The target is a DUF1642 domain-containing protein from Lentisphaerota.

Target sequence: MLKFNEIQEAYDYVAFCNPGEAAAYVGKEQGRVVLIPSEMAADDQEIQAAYREIEEGEWLQIPDKYDLGLGKELVFRFAAGRLSGPEQDKVERIFSHRGAYGNWKDFLCERGLLQEWYDFSEQAEVEALKDWLDFNQVTYEDENGNVVTPSPKEW

Starting binder sequence: GPMAQKGAFQAGMDEKMAEVKAELEKAKTKIEKGDVKQGYLFIAYIFFLRGQLQEEMKAAEPERKAEYQKAIDSLHNNRKELSRLAAEKKEDEN

Modelled complex:
Amino acid sequence: MLKFNEIQEAYDYVAFCNPGEAAAYVGKEQGRVVLIPSEMAADDQEIQAAYREIEEGEWLQIPDKYDLGLGKELVFRFAAGRLSGPEQDKVERIFSHRGAYGNWKDFLCERGLLQEWYDFSEQAEVEALKDWLDFNQVTYEDENGNVVTPSPKEW
Amino acid sequence: GPMAQKGAFQAGMDEKMAEVKAELEKAKTKIEKGDVKQGYLFIAYIFFLRGQLQEEMKAAEPERKAEYQKAIDSLHNNRKELSRLAAEKKEDEN
């Protein structure tokens, strides 16, 4: 049985890496998650073994954070629901410069919002990945051990 | 006896998770200083260690499965902070 926590862990690894350095796959029929690790973390034999594992059958590549809208778009979504207009303008300015995320954390700390941002981010990630699994008609075990079956498709 | 064997298994697992936590803190320190390679190594290590523990749990006696699951949950939760830090540092460098 595919486990959501394993899918999320694979997503997080790929999101950590630079674009194209790593990938992760879900085998709906195989019931498995396969990580193609970065050469920074694995030797050629490990990488080739991972590629061999996905050579046959149907595999769904796990989307990256940009595919899911979890980049800086998420920051502005958080800001829109919680900050004043002038504060939202300040967030826009923060994200127009280098070191944006460092300054964003300082901004949040000053306002006591850092933990709320972390909770919002985690929830958005979980929701986006679960929506992706549902869209692709994947059955999985959620983080509480419950089996989740996809929504019926209309056609 | 059985209680001593269960205690020894739990102590071994606790020691392993303490080693993982020590490596996590080392990786966090390295990432904060701009060296993201340790983050790559640690997150990959967590992913593969989880897989190893899941396979061991399948073959384990029922009384040990709860300790395996607790360790697996700990790995999952501990990776969250590192993943967040590493992603933010990577974004800021680009």

All structures here are computed, and every statement about binding is a prediction drawn from a modelled interface, not a measurement.

## Trial 1: Leu41Lys

Leu41Lys, in the binder's second helix, leaves predicted binding unchanged. Leucine rests against target Ala41, whereas lysine finds no lasting partner. Other contacts shift, and binder Lys80 gains a salt bridge to target Asp12. The small hydrophobic contact appears dispensable, or its loss is offset. The starting design remains the parent.

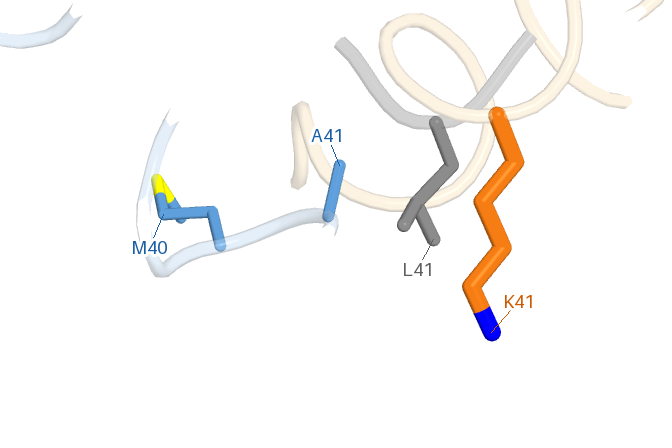
Leu41Lys beside target Met40 and Ala41, with the old side chain gray, the new one orange and target residues blue. These views use one predicted model apiece and draw its polar contacts as dashes; the text counts only contacts that most of the models share.

## Trial 2: Phe47Leu

With Phe47Leu, further along the second helix, predicted affinity falls. The phenyl ring lies against target Glu6, Glu9, Ala10, Val33 and Leu35, and the leucine variant cannot be placed reliably. A smaller, branched side chain probably fails to fill this broad, partly hydrophobic site.

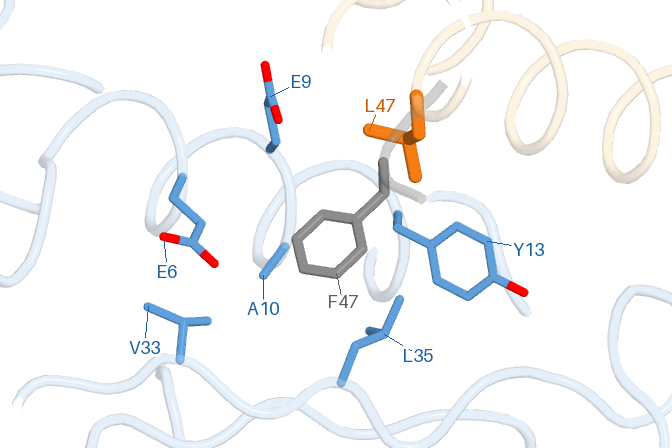
Phe47Leu with target Glu6, Glu9, Ala10, Tyr13, Val33 and Leu35.

## Trial 3: Lys37Asn

Lys37Asn, also in the second helix, is expected to reduce affinity. Lysine lies against target Met40, a contact suited to its long hydrocarbon stem. Asparagine may be too short and polar to substitute, though its modelled position is too uncertain to tell.

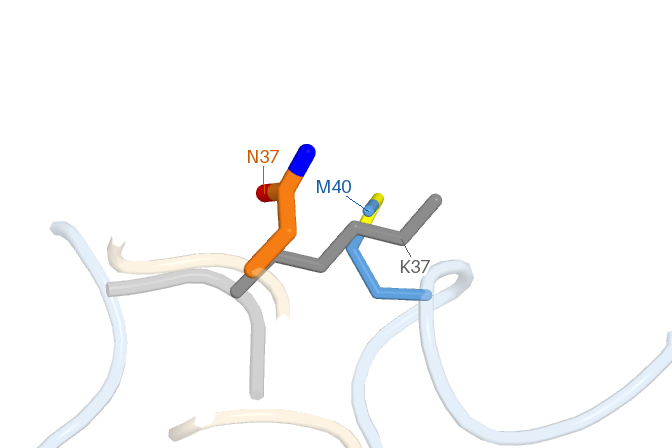
Lys37Asn beside target Met40.

## Trial 4: Glu91Trp

Predicted binding is unchanged by Glu91Trp, near the end of the binder's third helix. Glutamate forms a salt bridge with target Lys65, hydrogen-bonds to Tyr66 and touches Tyr101. Tryptophan gives up the polar bonds and lies against target Phe95 and Tyr101. Aromatic packing seems to compensate, but no more, and the change is not kept.

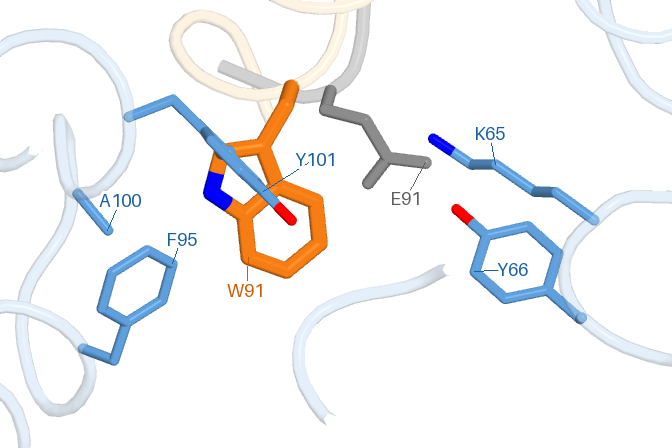
Glu91Trp among target Lys65, Tyr66, Phe95 and Tyr101.

## Trial 5: Arg84Leu

Arg84Leu, in the third helix, makes no appreciable difference to predicted affinity. Both side chains rest on target Tyr118, which suggests that this contact needs nonpolar surface more than positive charge. The parent keeps arginine.

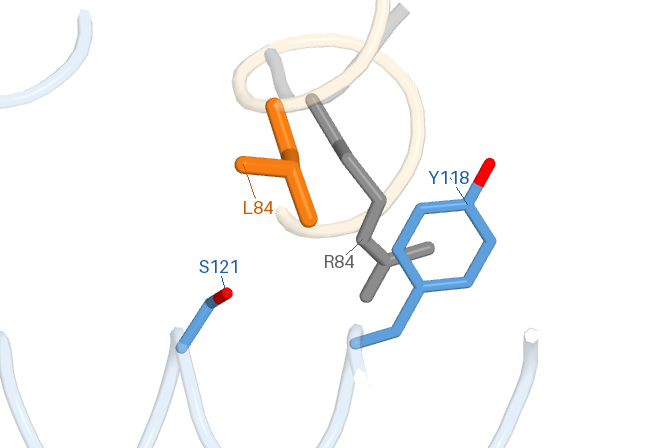
Arg84Leu near target Tyr118 and Ser121.

## Trial 6: Gln54Met

The Gln54Met variant is less likely to bind, by the model. Glutamine sits late in the second helix against target Lys3, and methionine yields no dependable arrangement of the complex. The side chains are similar in length, so the loss of a polar amide beside charged target residues may be responsible.

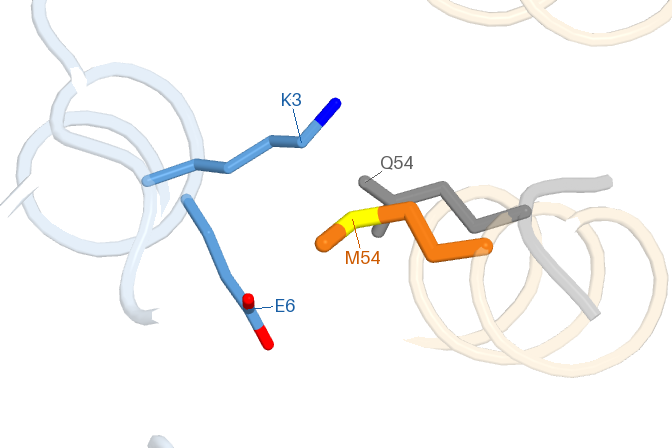
Gln54Met near target Lys3 and Glu6.

## Trial 7: Lys80Arg

Predicted affinity is lower with Lys80Arg. From the third helix, lysine forms a salt bridge with target Glu122. Arginine keeps the charge, yet its fit against the target is left unresolved. Its broad guanidinium group may be harder to accommodate, but the contacts offer no clear explanation.

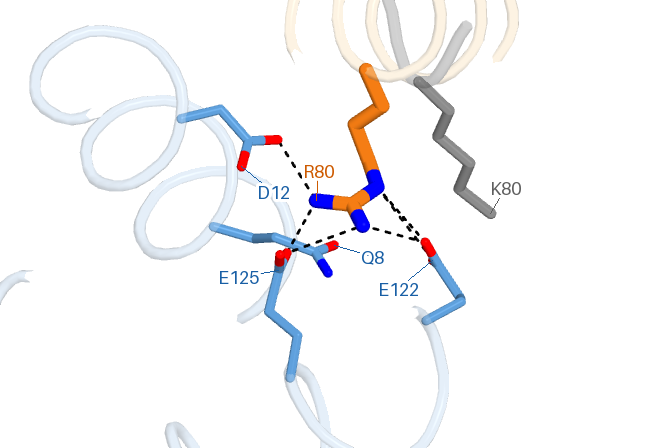
Lys80Arg with target Gln8, Asp12, Glu122 and Glu125.

## Trial 8: Tyr40Trp

Tyr40Trp reduces predicted binding. This second-helix tyrosine nestles among target Phe16, Cys17, Ser38 and Met40, hydrogen-bonding to Glu21 and the backbone of Asn18. The model cannot settle on a binding mode with tryptophan, whose larger ring system is plausibly too bulky for the site.

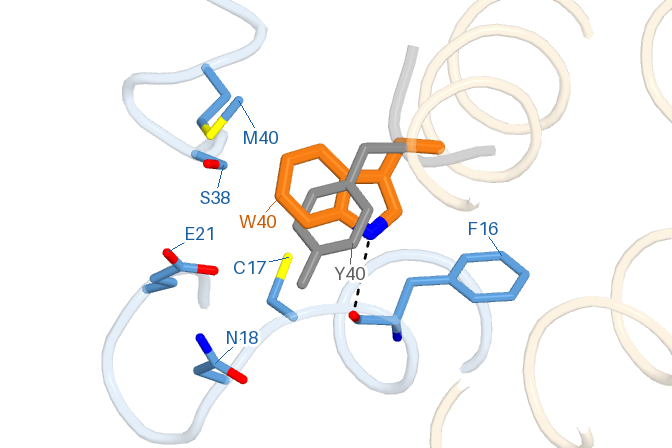
Tyr40Trp among target Phe16, Cys17, Asn18, Glu21, Ser38 and Met40.

## Trial 9: Gln54Trp

Predicted affinity falls with Gln54Trp. Glutamine's contact with target Lys3 gives way to an uncertain interface, as it does with methionine. Since a flexible chain and a large ring both fare worse, the likely common cause is hydrophobic character in a polar setting.

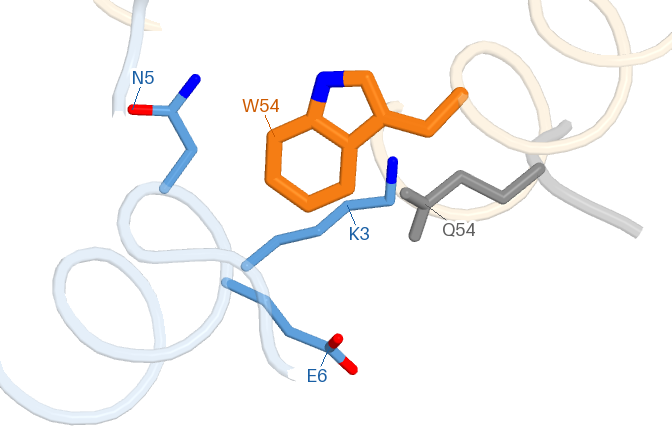
Gln54Trp near target Lys3, Asn5 and Glu6.

## Trial 10: Ile43Leu

Ile43Leu, in the second helix, raises predicted affinity sharply. Both isomers lie against target Tyr13 and Phe16. Elsewhere, binder Gln54 gains a hydrogen bond to target Glu6, and binder Lys90 gains one to target Asn18, while a few others disappear.

The contacts alone do not explain so large a gain. Leucine branches further from the backbone and favors helices more than isoleucine, so it may seat better against the aromatic rings. This variant becomes the parent.

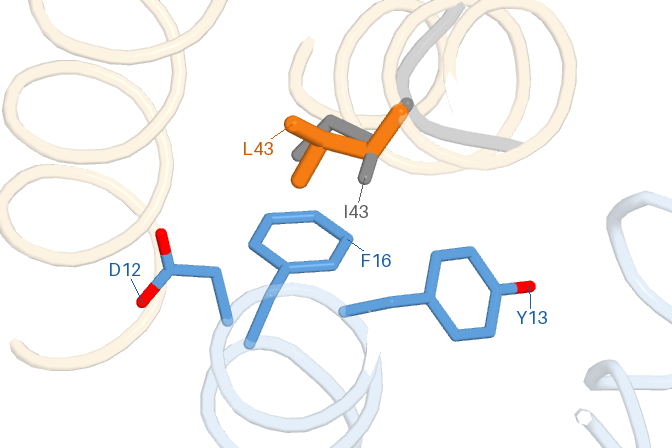
Ile43Leu with target Asp12, Tyr13 and Phe16.

## Trial 11: Arg50Leu

Arg50Leu is expected to reduce affinity greatly. Arginine extends from the second helix along target Asn5, Glu6 and Glu9, forming a salt bridge with Glu9. With leucine, no trustworthy placement emerges. A short nonpolar side chain would leave this acidic patch without its charged partner, which probably accounts for the loss.

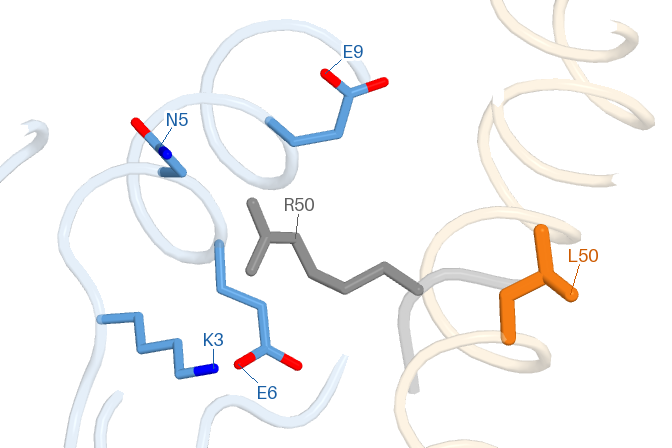
Arg50Leu with target Lys3, Asn5, Glu6 and Glu9.

## Trial 12: Arg79Asp

Predicted affinity is much lower after Arg79Asp, in the third helix. Arginine touches target Glu9 and forms a salt bridge with Asp12. Aspartate stays close to both, putting negative charge beside negative charge. Binder Lys80 picks up salt bridges to target Asp12 and Glu125, but these apparently cannot offset the repulsion and the lost pairing.

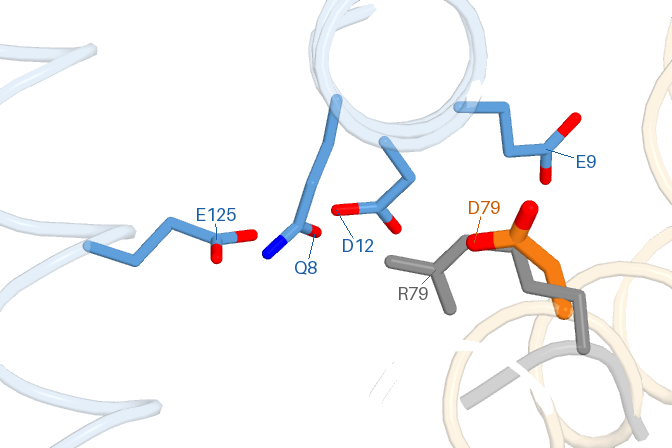
Arg79Asp with target Gln8, Glu9, Asp12 and Glu125.

## Trial 13: Tyr40Phe

Tyr40Phe leaves predicted binding essentially unchanged. Removing the hydroxyl eliminates the hydrogen bond to target Glu21, but the ring still meets Phe16, Cys17, Glu21, Ser38 and Met40. Taken with the tryptophan result, this suggests that ring size matters more than the hydrogen bond. Tyrosine stays in the parent.

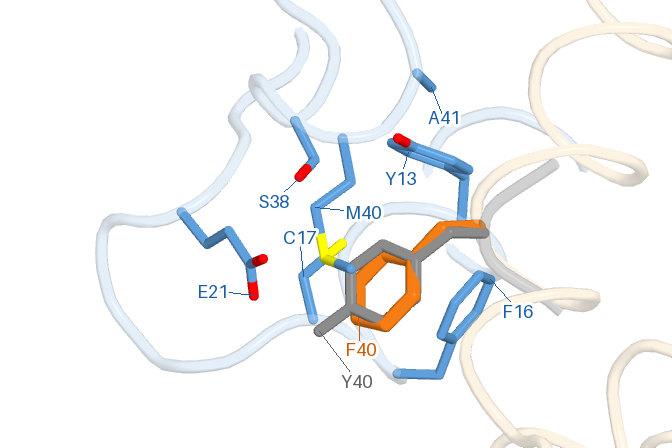
Tyr40Phe among target Phe16, Cys17, Glu21, Ser38 and Met40.

## Trial 14: His76Ala

With His76Ala, the design is far less likely to bind, by the model. This third-helix histidine touches target Asn5 and hydrogen-bonds to Gln8 and Glu9. Alanine makes no persistent contact, and the bond from binder Gln54 to target Glu6 also disappears. A methyl group seems unable to supply the reach or polarity this surface needs.

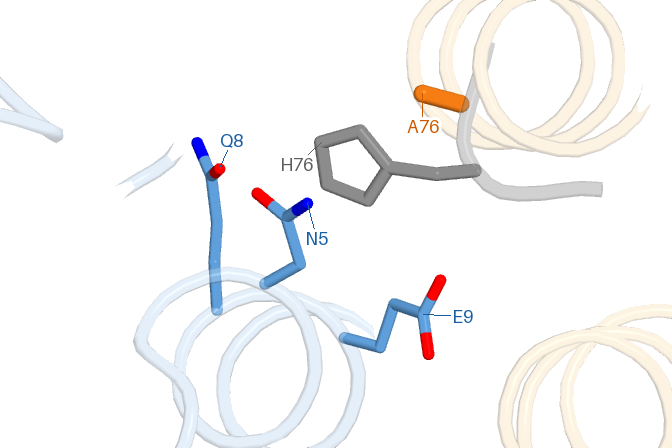
His76Ala with target Asn5, Gln8 and Glu9.

## Trial 15: Asp92Asn

Predicted affinity holds steady with Asp92Asn, late in the third helix. Aspartate touches target Gly99 and Tyr101 and hydrogen-bonds to the backbone of Ala100, Tyr101 and Gly102. Asparagine retains only the Gly99 contact, and binder Glu91 loses its salt bridge to target Lys65. These bonds near the binder's terminus apparently contribute little. The change is not kept.

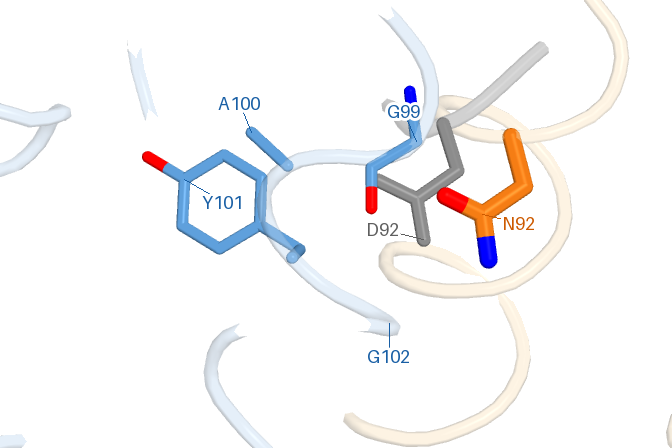
Asp92Asn beside target Gly99, Ala100, Tyr101 and Gly102.

## Trial 16: Ser83Val

Ser83Val, in the third helix, improves predicted binding. Serine only grazes target Asp12, whereas valine packs against it. Binder Phe47 and Phe48 gain contacts with target Glu6 and Pro37, respectively, although binder His76 loses its hold on target Gln8. The added bulk may close a small gap, since even a charged residue offers carbon atoms to pack against. This variant, carrying Leu43 and Val83, becomes the parent.

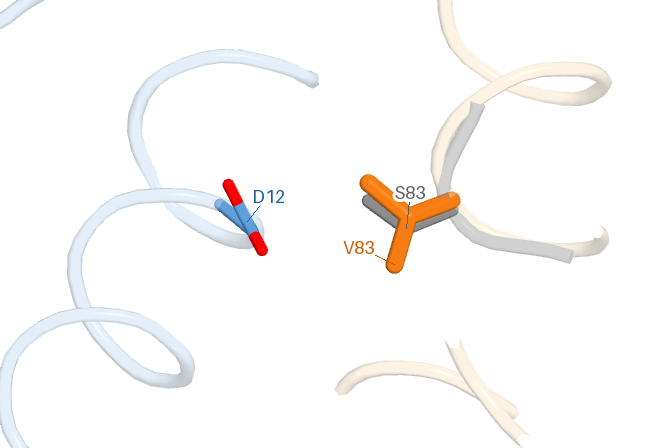
Ser83Val beside target Asp12.

## Trial 17: Ala44Leu

Predicted affinity drops with Ala44Leu, in the second helix. Alanine touches target Tyr13, and leucine reaches Pro37 and Ala41 as well. However, binder Phe47 loses target Glu9 and Val33, and binder Phe48 loses target Leu35. The larger side chain may wedge the helix away, gaining local contact at the expense of its aromatic neighbors.

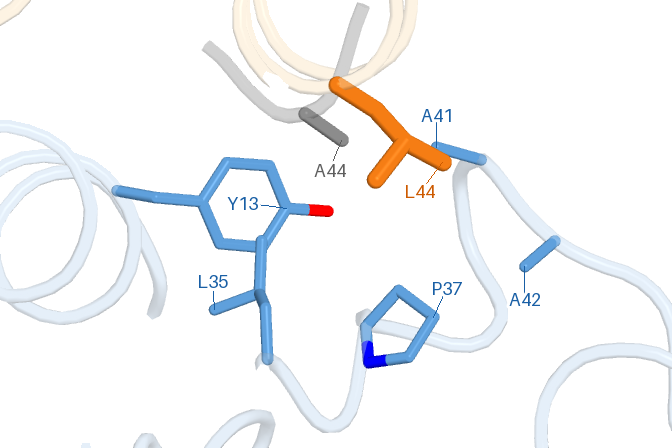
Ala44Leu with target Tyr13, Leu35, Pro37 and Ala41.

## Trial 18: Gly39Lys

Gly39Lys, in the same helix, lowers predicted affinity. Glycine hardly meets target Phe16, while lysine lies against it. Meanwhile, binder Phe48, Glu88 and Lys90 lose contacts with target Leu35, Tyr101 and Asn18, respectively. Making room for a long side chain may shift the binder, so this change is also set aside.

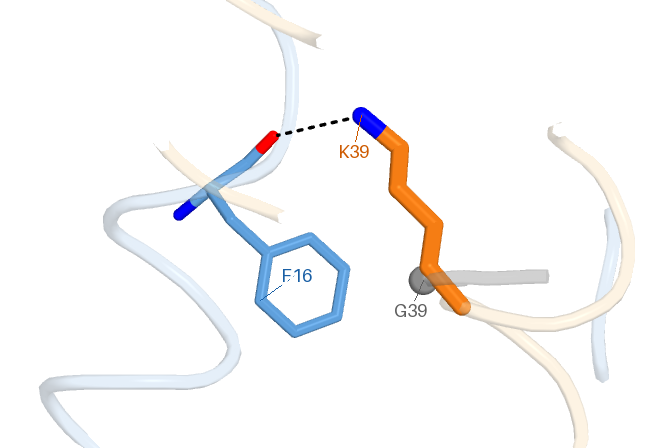
Gly39Lys beside target Phe16.

## What the target wants

The best design combines Ile43Leu and Ser83Val. Its predicted binding is much improved over the start, and its interface is modelled with confidence.

Final binder sequence: GPMAQKGAFQAGMDEKMAEVKAELEKAKTKIEKGDVKQGYLFLAYIFFLRGQLQEEMKAAEPERKAEYQKAIDSLHNNRKELVRLAAEKKEDEN

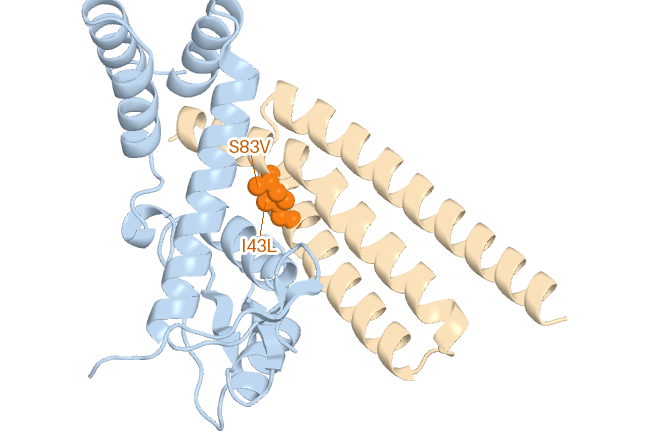
The final complex, with the target pale blue, the binder pale orange and the side chains that differ from the start as orange spheres.

The predictions favor closely fitted hydrophobic groups on the binder's second helix: tyrosine or phenylalanine at 40, leucine at 43 against target Tyr13 and Phe16, and phenylalanine at 47 against target Val33 and Leu35. Binder positions 39 and 44 fare better small, while Lys37 is preferred to asparagine beside target Met40. On the third helix, valine at 83 supplies useful packing against target Asp12.

The target's acidic surface calls for complementary charge and hydrogen bonding. The model favors binder Arg50 and His76 facing target Glu9, Arg79 facing Asp12, Lys80 facing Glu122, and a polar Gln54 beside Glu6. Binder positions 41, 84, 91 and 92 tolerate the substitutions tried, without predicted benefit.

The predictions argue against negative charge at 79, hydrophobic replacements at 50 or 54, smaller side chains at 47 or 76, arginine at 80, and extra bulk at 39, 40 or 44. They favor an added contact when it leaves the surrounding fit largely intact.